Mutations in a nanobody designed against archaeal Alba

An arginine on a helix of Alba, an archaeal DNA/RNA-binding protein, stood out in a site otherwise rich in leucine and methionine. The binder was a 114-residue nanobody. All structures and binding outcomes here were predictions, with no affinity measurements behind them.

Target: MSAQPSSIYIGKKPLLNYVLAAMINFNSGVDTVILKARGNMIGKAVDVARMVIERMLNTVKIEDIKIDSEFIEQEGGGKRRVSTIEITLKHELA

Starting nanobody: QVQLQESGGGLVQAGGSLRLSCAASGSLTDDDLVGWYRQAPGKQREFVAISYADDTAYAGSVKGRFTISRDNAKNTVYLQMNSLEPEDTAVYYCNVRTKGSSYWGQGTQVTVSA

Modelled complex:
């Protein structure tokens, strides 16, 4: 039985809020954090991943990156396809 | 190598204010993540505030009362502490994180009396 990974959905909050959310999970003993974003938040998700690894905890690695798309409903009707990303961060213990 | 020196700690009554300063021996840039941490007796060092470029983040227990700022021209990081409570009593440490390296000061004692 494996532990469930924690997911962080990247949105409009400042970058550092998501960086700290990832660190809270790792410090609590979770070894896997998945950053999820879509559309214009994808670049921010990449920034969060790089900040965690480069500035906060250099024993974290990017285990996987999944890119995809989904349809979203537009106001006024119709659908639009947007890009999505899932970045899996793994804390590798010695 | 960056050396950090905190100042501005001391004894203050509850409700009071203090401003901590952290002088860095090297150049600070917006690409350096700067922060303040604290350690009360018998407890682990805990996060207080960090700043990177134009972004800041705070521990929930200090949000709204503490403000981190920096002056890169003076190679100095600040922590303005308002509405101090006895639970804020701790040694406060300055931290600078560059790509791949982390630097800590020696700490400055803050004591808040009832």
């Amino acid at each position: 039985m494996s532990a469930q990974p924690s997911s962080i959905y990247i949105g409009k909050k400042p970058l550092l809020n998501y960086v700290l959310a990832a660190m809270i999970n790792f410090n609590s003993g979770v070894d896997t954090v998945i950053l999820k974003a879509r559309g214009n938040m994808i670049g921010k998700a990449v920034d969060v991943a790089r900040m965690v690894i480069e500035r906060m905890l250099n024993t974290v690695k990017i285990e996987d990156i999944k890119i995809d798309s989904e349809f979203i409903e537009q106001e006024g009707g119709g659908k639009r396809r947007v890009s999505t990303i899932e970045i899996t961060l793994k804390h590798e213990l010695a | 190598q960056v050396q950090l020196q905190e100042s501005g700690g001391g004894l203050v009554q509850a409700g009071g204010s203090l401003r901590l300063s952290c002088a860095a021996s090297g150049s600070l840039t917006d690409d350096d993540l700067v922060g303040w941490y604290r350690q009360a007796p018998g407890k682990q060092r805990e996060f207080v505030a960090i700043s990177y470029a134009d972004d800041t983040a705070y521990a929930g227990s200090v949000k709204g009362r503490f403000t981190i700022s920096r002056d890169n021209a003076k190679n100095t990081v600040y922590l303005q502490m308002n509405s101090l409570e006895p639970e804020d009593t701790a040694v406060y440490y300055c931290n600078v994180r560059t790509k791949g390296s982390s630097y800590w000061g020696q700490g400055t004692q803050v004591t808040v009396s009832a």

Residues were numbered sequentially along each chain, rather than by an antibody scheme. All mutations were in the binder, and each variant was built on and compared with the incumbent, the best design up to that point.

As a result of D31->Y/Y52->V, much of the predicted affinity was lost. In CDR1, D31 had formed a salt bridge and a backbone hydrogen bond with that arginine, target R55, while Y52 in CDR2 had rested against target L16 and M51. The variant could not be placed reliably, and either the missing charge or the smaller side chain could have been responsible.

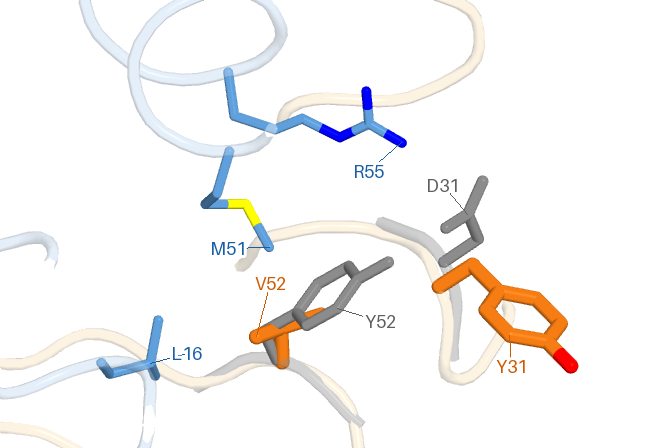
D31->Y/Y52->V laid onto the incumbent's pose by target L16, M51 and R55, with old side chains gray, new ones orange and target residues blue. Only one of the repeated predictions is pictured each time, with dashes for its possible hydrogen bonds; the discussion ignores those that don't recur across predictions.

D55->W/T56->L sharply lowered predicted affinity. In CDR2, D55 had lain against target P14 and L16, and T56 had grazed target L16 and N17. No dependable pose emerged, possibly because this edge of the interface lacked room for the added bulk.

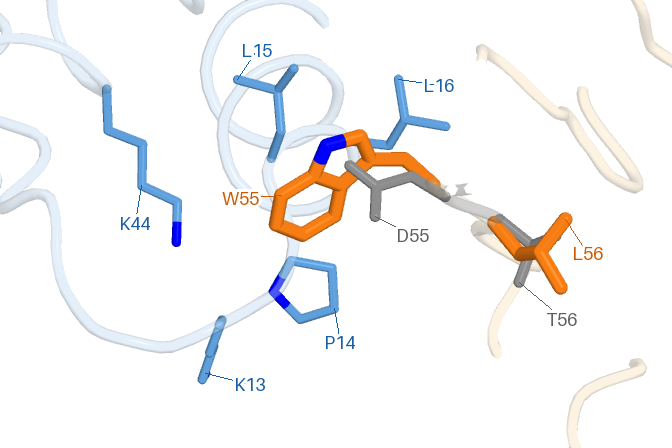
D55->W/T56->L laid onto the incumbent's pose near target P14, L15 and L16.

In the A57->G variant, the modelled interaction was weakened. The methyl group of this CDR2 alanine had sat against target L16 and L20. Glycine removed it and may also have loosened the backbone, and the binding position became uncertain.

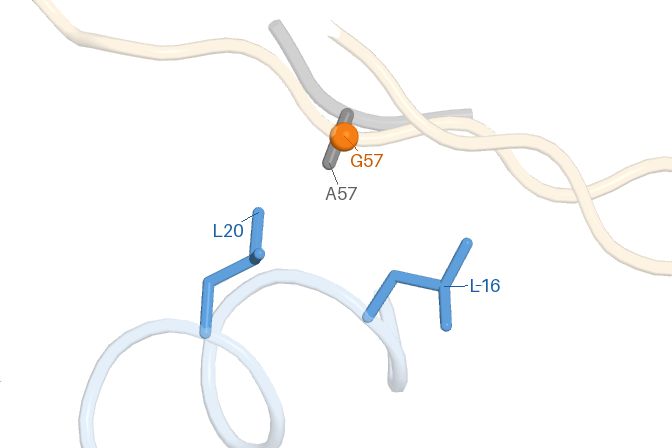
A57->G beside target L16 and L20.

Given L33->D, the binder was expected to bind far worse. L33 in CDR1 had nestled against target M51 and R55, and the variant had no convincing pose. Although aspartate can pair with arginine, burying a charge in place of leucine probably cost more than such pairing could repay.

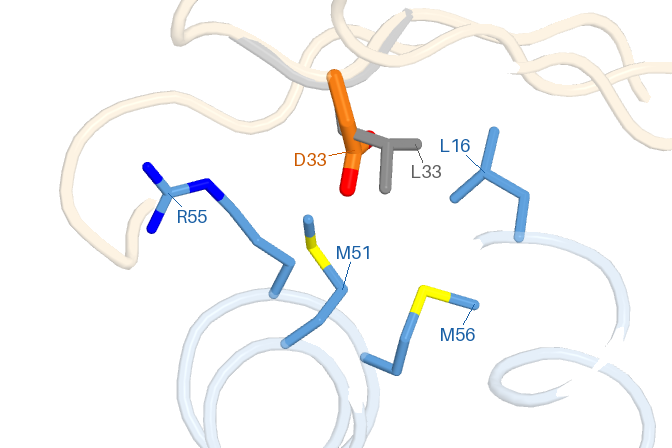
L33->D laid onto the incumbent's pose near target M51, R55 and M56.

In the presence of T56->A/G100->Y, predicted binding was enhanced. In CDR3, G100 had only brushed target E54, whereas Y100 lay against target I53, E54 and N58 and made a backbone-to-backbone hydrogen bond with E54. Binder R97 also reached target M56, while A56 remained peripheral. The contacts pointed to the tyrosine, but neither mutation was tested alone. This variant became the incumbent.

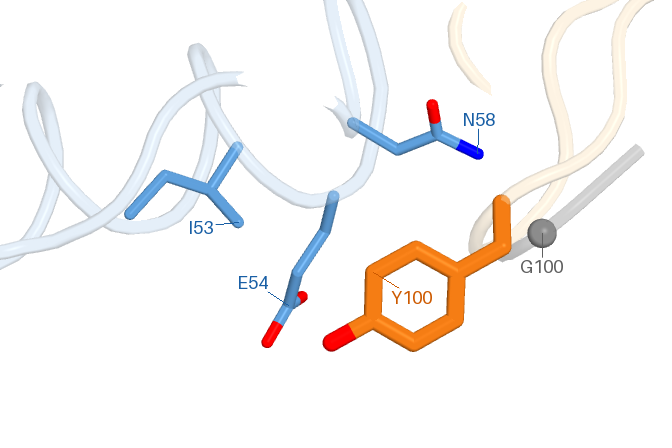
G100->Y with target I53, E54 and N58.

Y52->Q/K99->Y brought a large loss of computed affinity. Glutamine put a polar amide where the ring had met target L16 and M51, and tyrosine replaced a CDR3 lysine that had leaned on the acidic target E54. Either could have harmed the fit, but no trustworthy pose was available to distinguish them.

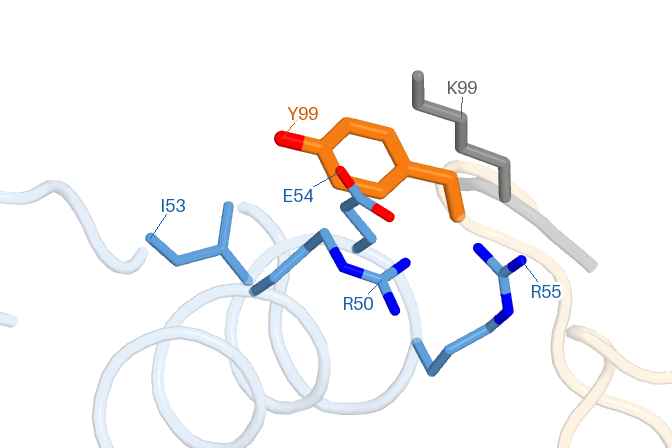
K99->Y laid onto the incumbent's pose near target R50, I53, E54 and R55.

Y58->Q/A59->V raised predicted affinity. Neither CDR2 position had touched the target consistently; now both grazed target L20, and V59 also brushed target I24. Binder L33 gained target M56, and framework F47 gained target M23 and M56. Meanwhile, binder K99 left target E54, and Y100 lost its hydrogen bond and its contact with target I53. The binder seemed to have settled further onto the nonpolar helical face, and both mutations were carried forward.

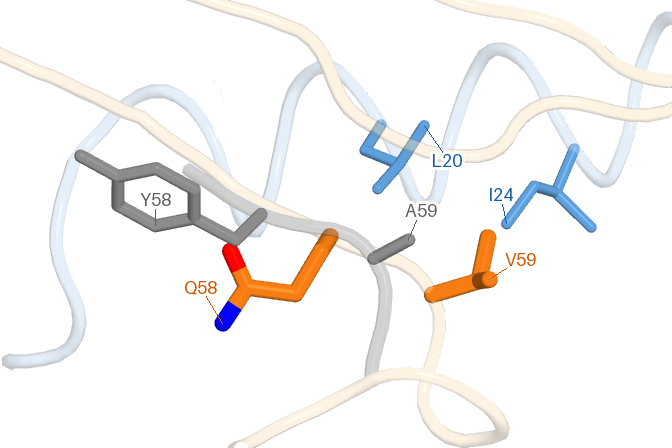
Y58->Q/A59->V beside target L20 and I24.

In the D31->E/L33->M variant, the modelled interaction was roughly preserved. E31 kept the backbone hydrogen bond to target R55 but not the salt bridge. M33, still nonpolar, held target M51 and R55 and exchanged M56 for M23. Framework R45 and F47 reached target N27, while binder D55 and R97 lost hydrogen bonds. Gains and losses apparently balanced, and the incumbent stayed.

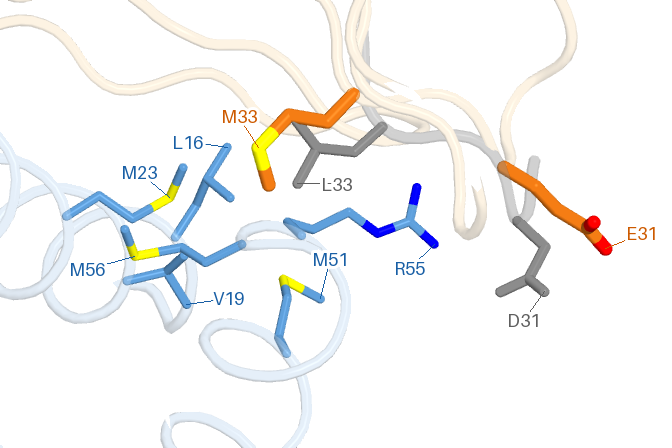
D31->E/L33->M near target M23, M51, R55 and M56.

With D55->E, the binder was expected to bind about as well as before. In the incumbent, D55 had hydrogen-bonded to the backbone of target L15 and L16. The longer glutamate kept the bond to L15 and still lay against L16, suggesting that either acid suited this edge. It was not adopted.

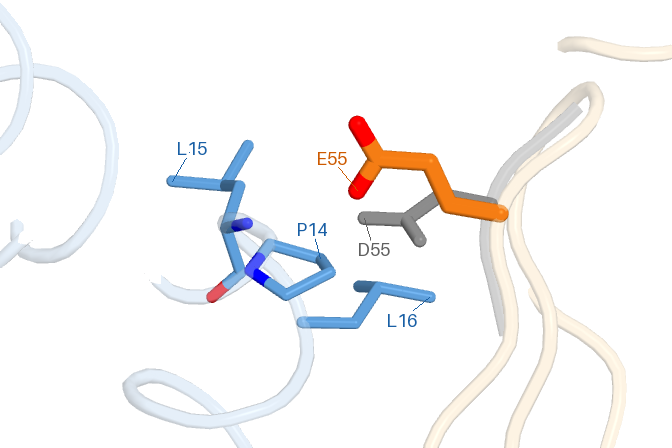
D55->E beside target P14, L15 and L16.

In the presence of L33->K/T98->D, computed binding was greatly diminished, and the pose was unresolved. Lysine put a positive charge where leucine had met target M51, R55 and M56. In CDR3, aspartate replaced a threonine that had skimmed target E54 and R55. Charge burial and repulsion between like charges were both plausible causes.

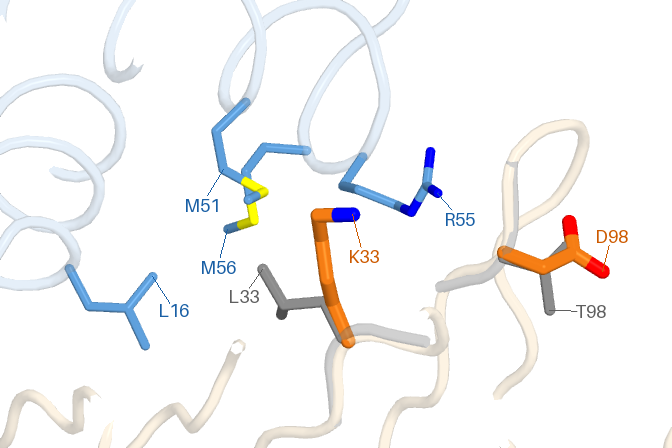
L33->K/T98->D laid onto the incumbent's pose near target M51, R55 and M56.

As a result of D31->Y alone, predicted affinity fell. Tyrosine made no stable target contact, forfeiting both the salt bridge and the hydrogen bond to target R55. Binder D32 took over the salt bridge, but L33 lost target M51 and R97 no longer packed against the arginine. The neighboring acid therefore seemed an incomplete substitute.

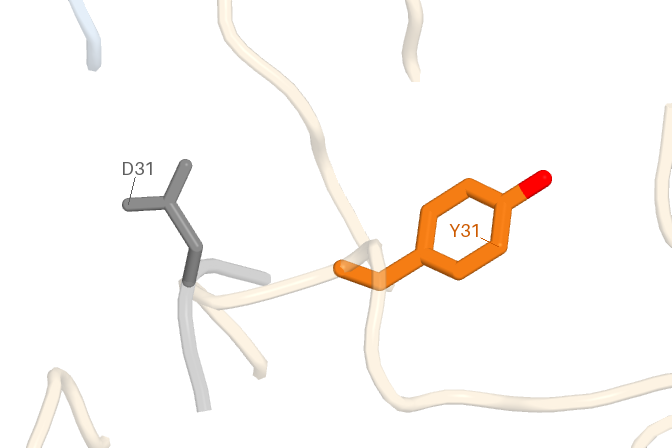
D31->Y, with the incumbent laid onto the variant's pose and no target residue close enough to be drawn.

Y52->P lowered modelled affinity severely and left no credible pose. Proline could hardly cover target L16 and M51 as the aromatic ring had, and its constrained backbone may have distorted CDR2.

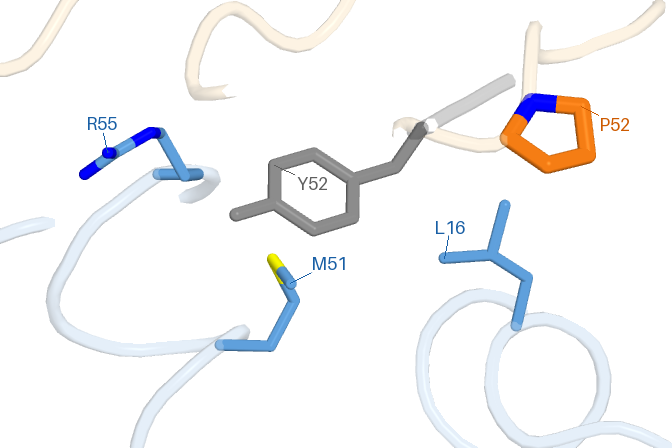
Y52->P laid onto the incumbent's pose near target L16, M51 and R55.

In the S51->R/Y52->I variant, the predicted interaction was weakened. Isoleucine still lay against target L16 and M51, and R51, like the serine, only grazed target L16. These unchanged contacts did not explain the decline.

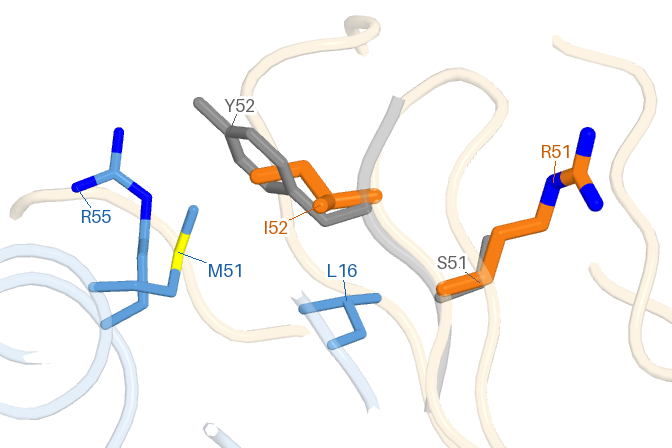
S51->R/Y52->I near target L16, M51 and R55.

Given I50->V/Q58->I, the binder was expected to bind much worse, and its placement was unreliable. I50 in CDR2 had fitted against target L16 and L20, while Q58 had only skirted the latter. Valine, one carbon smaller, may have left a gap, although the change at position 58 could also have contributed.

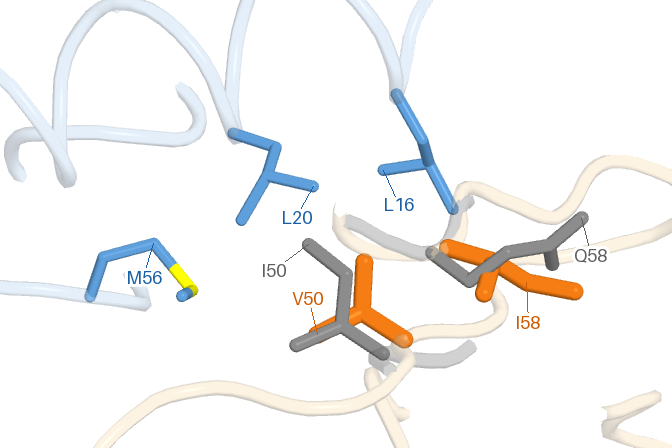
I50->V/Q58->I near target L16, L20 and M56.

In the presence of I50->V/S51->P, computed binding was strongly diminished, again without a settled pose. A second setback involving valine strengthened the suspicion that target L16 and L20 needed the full isoleucine. However, proline at the lightly contacting position 51 could itself have disturbed the backbone.

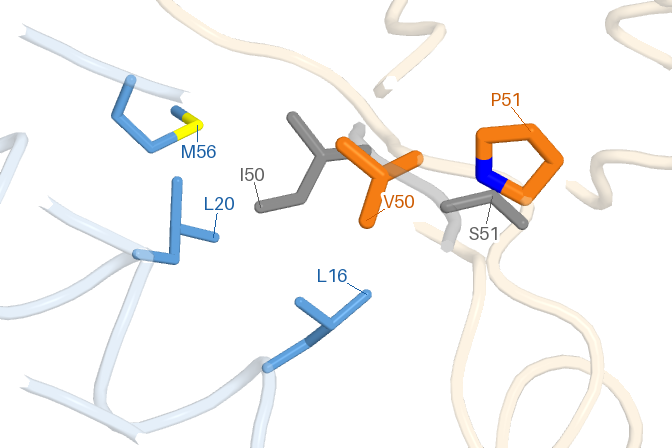
I50->V/S51->P laid onto the incumbent's pose near target L16, L20 and M56.

V34->L brought a gain in predicted affinity. Neither residue at this CDR1 position contacted the target steadily, so the effect was presumably indirect, through packing within the nanobody. Binder L33 moved from target M51 and M56 to M23, F47 traded target M56 for I24, and R45 gained a backbone hydrogen bond with target N27. This variant became the incumbent.

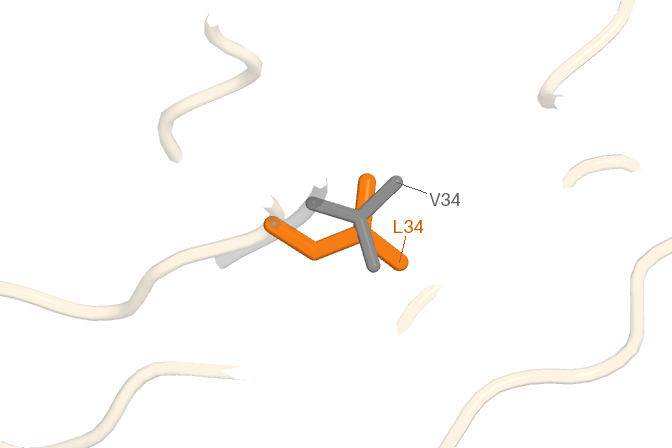
V34->L, with no target residue close enough to be drawn.

L33->K/R97->S lowered predicted affinity steeply, and no reliable complex was obtained. L33 and CDR3 residue R97 had both pressed against target M23 and R55, with R97 also hydrogen-bonding to the latter's backbone. Lysine brought charge to this patch, and serine probably lacked the reach for either of R97's roles; their effects were not separated.

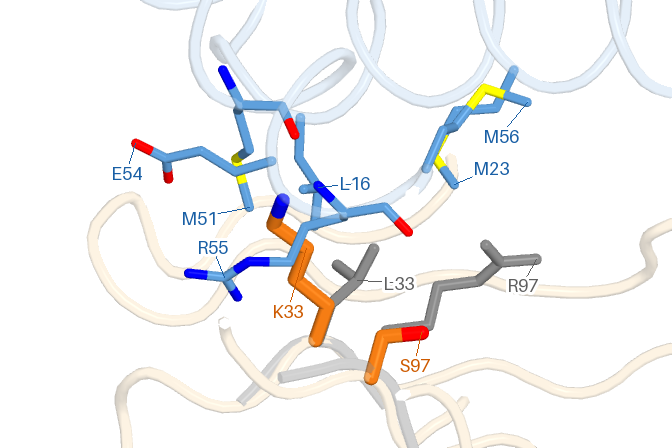
L33->K/R97->S laid onto the incumbent's pose near target M23, M51, E54 and R55.

The best design overall carried V34->L/T56->A/Y58->Q/A59->V/G100->Y. It was predicted to bind far better than the starting nanobody, with moderate confidence in the modelled interface.

Final nanobody: QVQLQESGGGLVQAGGSLRLSCAASGSLTDDDLLGWYRQAPGKQREFVAISYADDAAQVGSVKGRFTISRDNAKNTVYLQMNSLEPEDTAVYYCNVRTKYSSYWGQGTQVTVSA

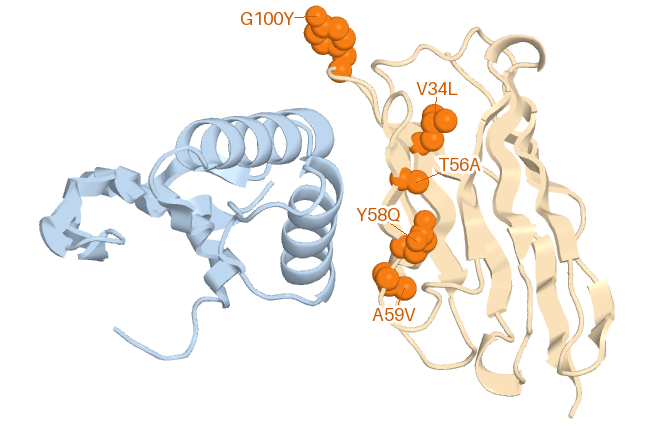
The whole final complex, with the target pale blue, the binder pale orange and side chains that differ from the start as orange spheres.

Overall, the predictions favored nonpolar coverage of target L16, L20, M23, I24 and M51. Binder I50 and the small A57 covered the two leucines, Y52 spanned target L16 and M51, and framework F47 lay along target L20 to N27, with R45 bonding at that end. At target R55, they favored an acid at binder position 31, leucine or possibly methionine at 33, and R97 reaching the backbone. Either acid served at binder position 55. None of the retained mutations was a principal contact in the final model, suggesting that gains came from adjusting the residues around these anchors.

The predictions disfavored charge at binder position 33, tyrosine at 31, proline at 52 and glycine at 57. Other replacements of Y52, valine at 50, serine at 97 and added bulk at 55 and 56 also fared poorly, although each was tested only alongside another mutation.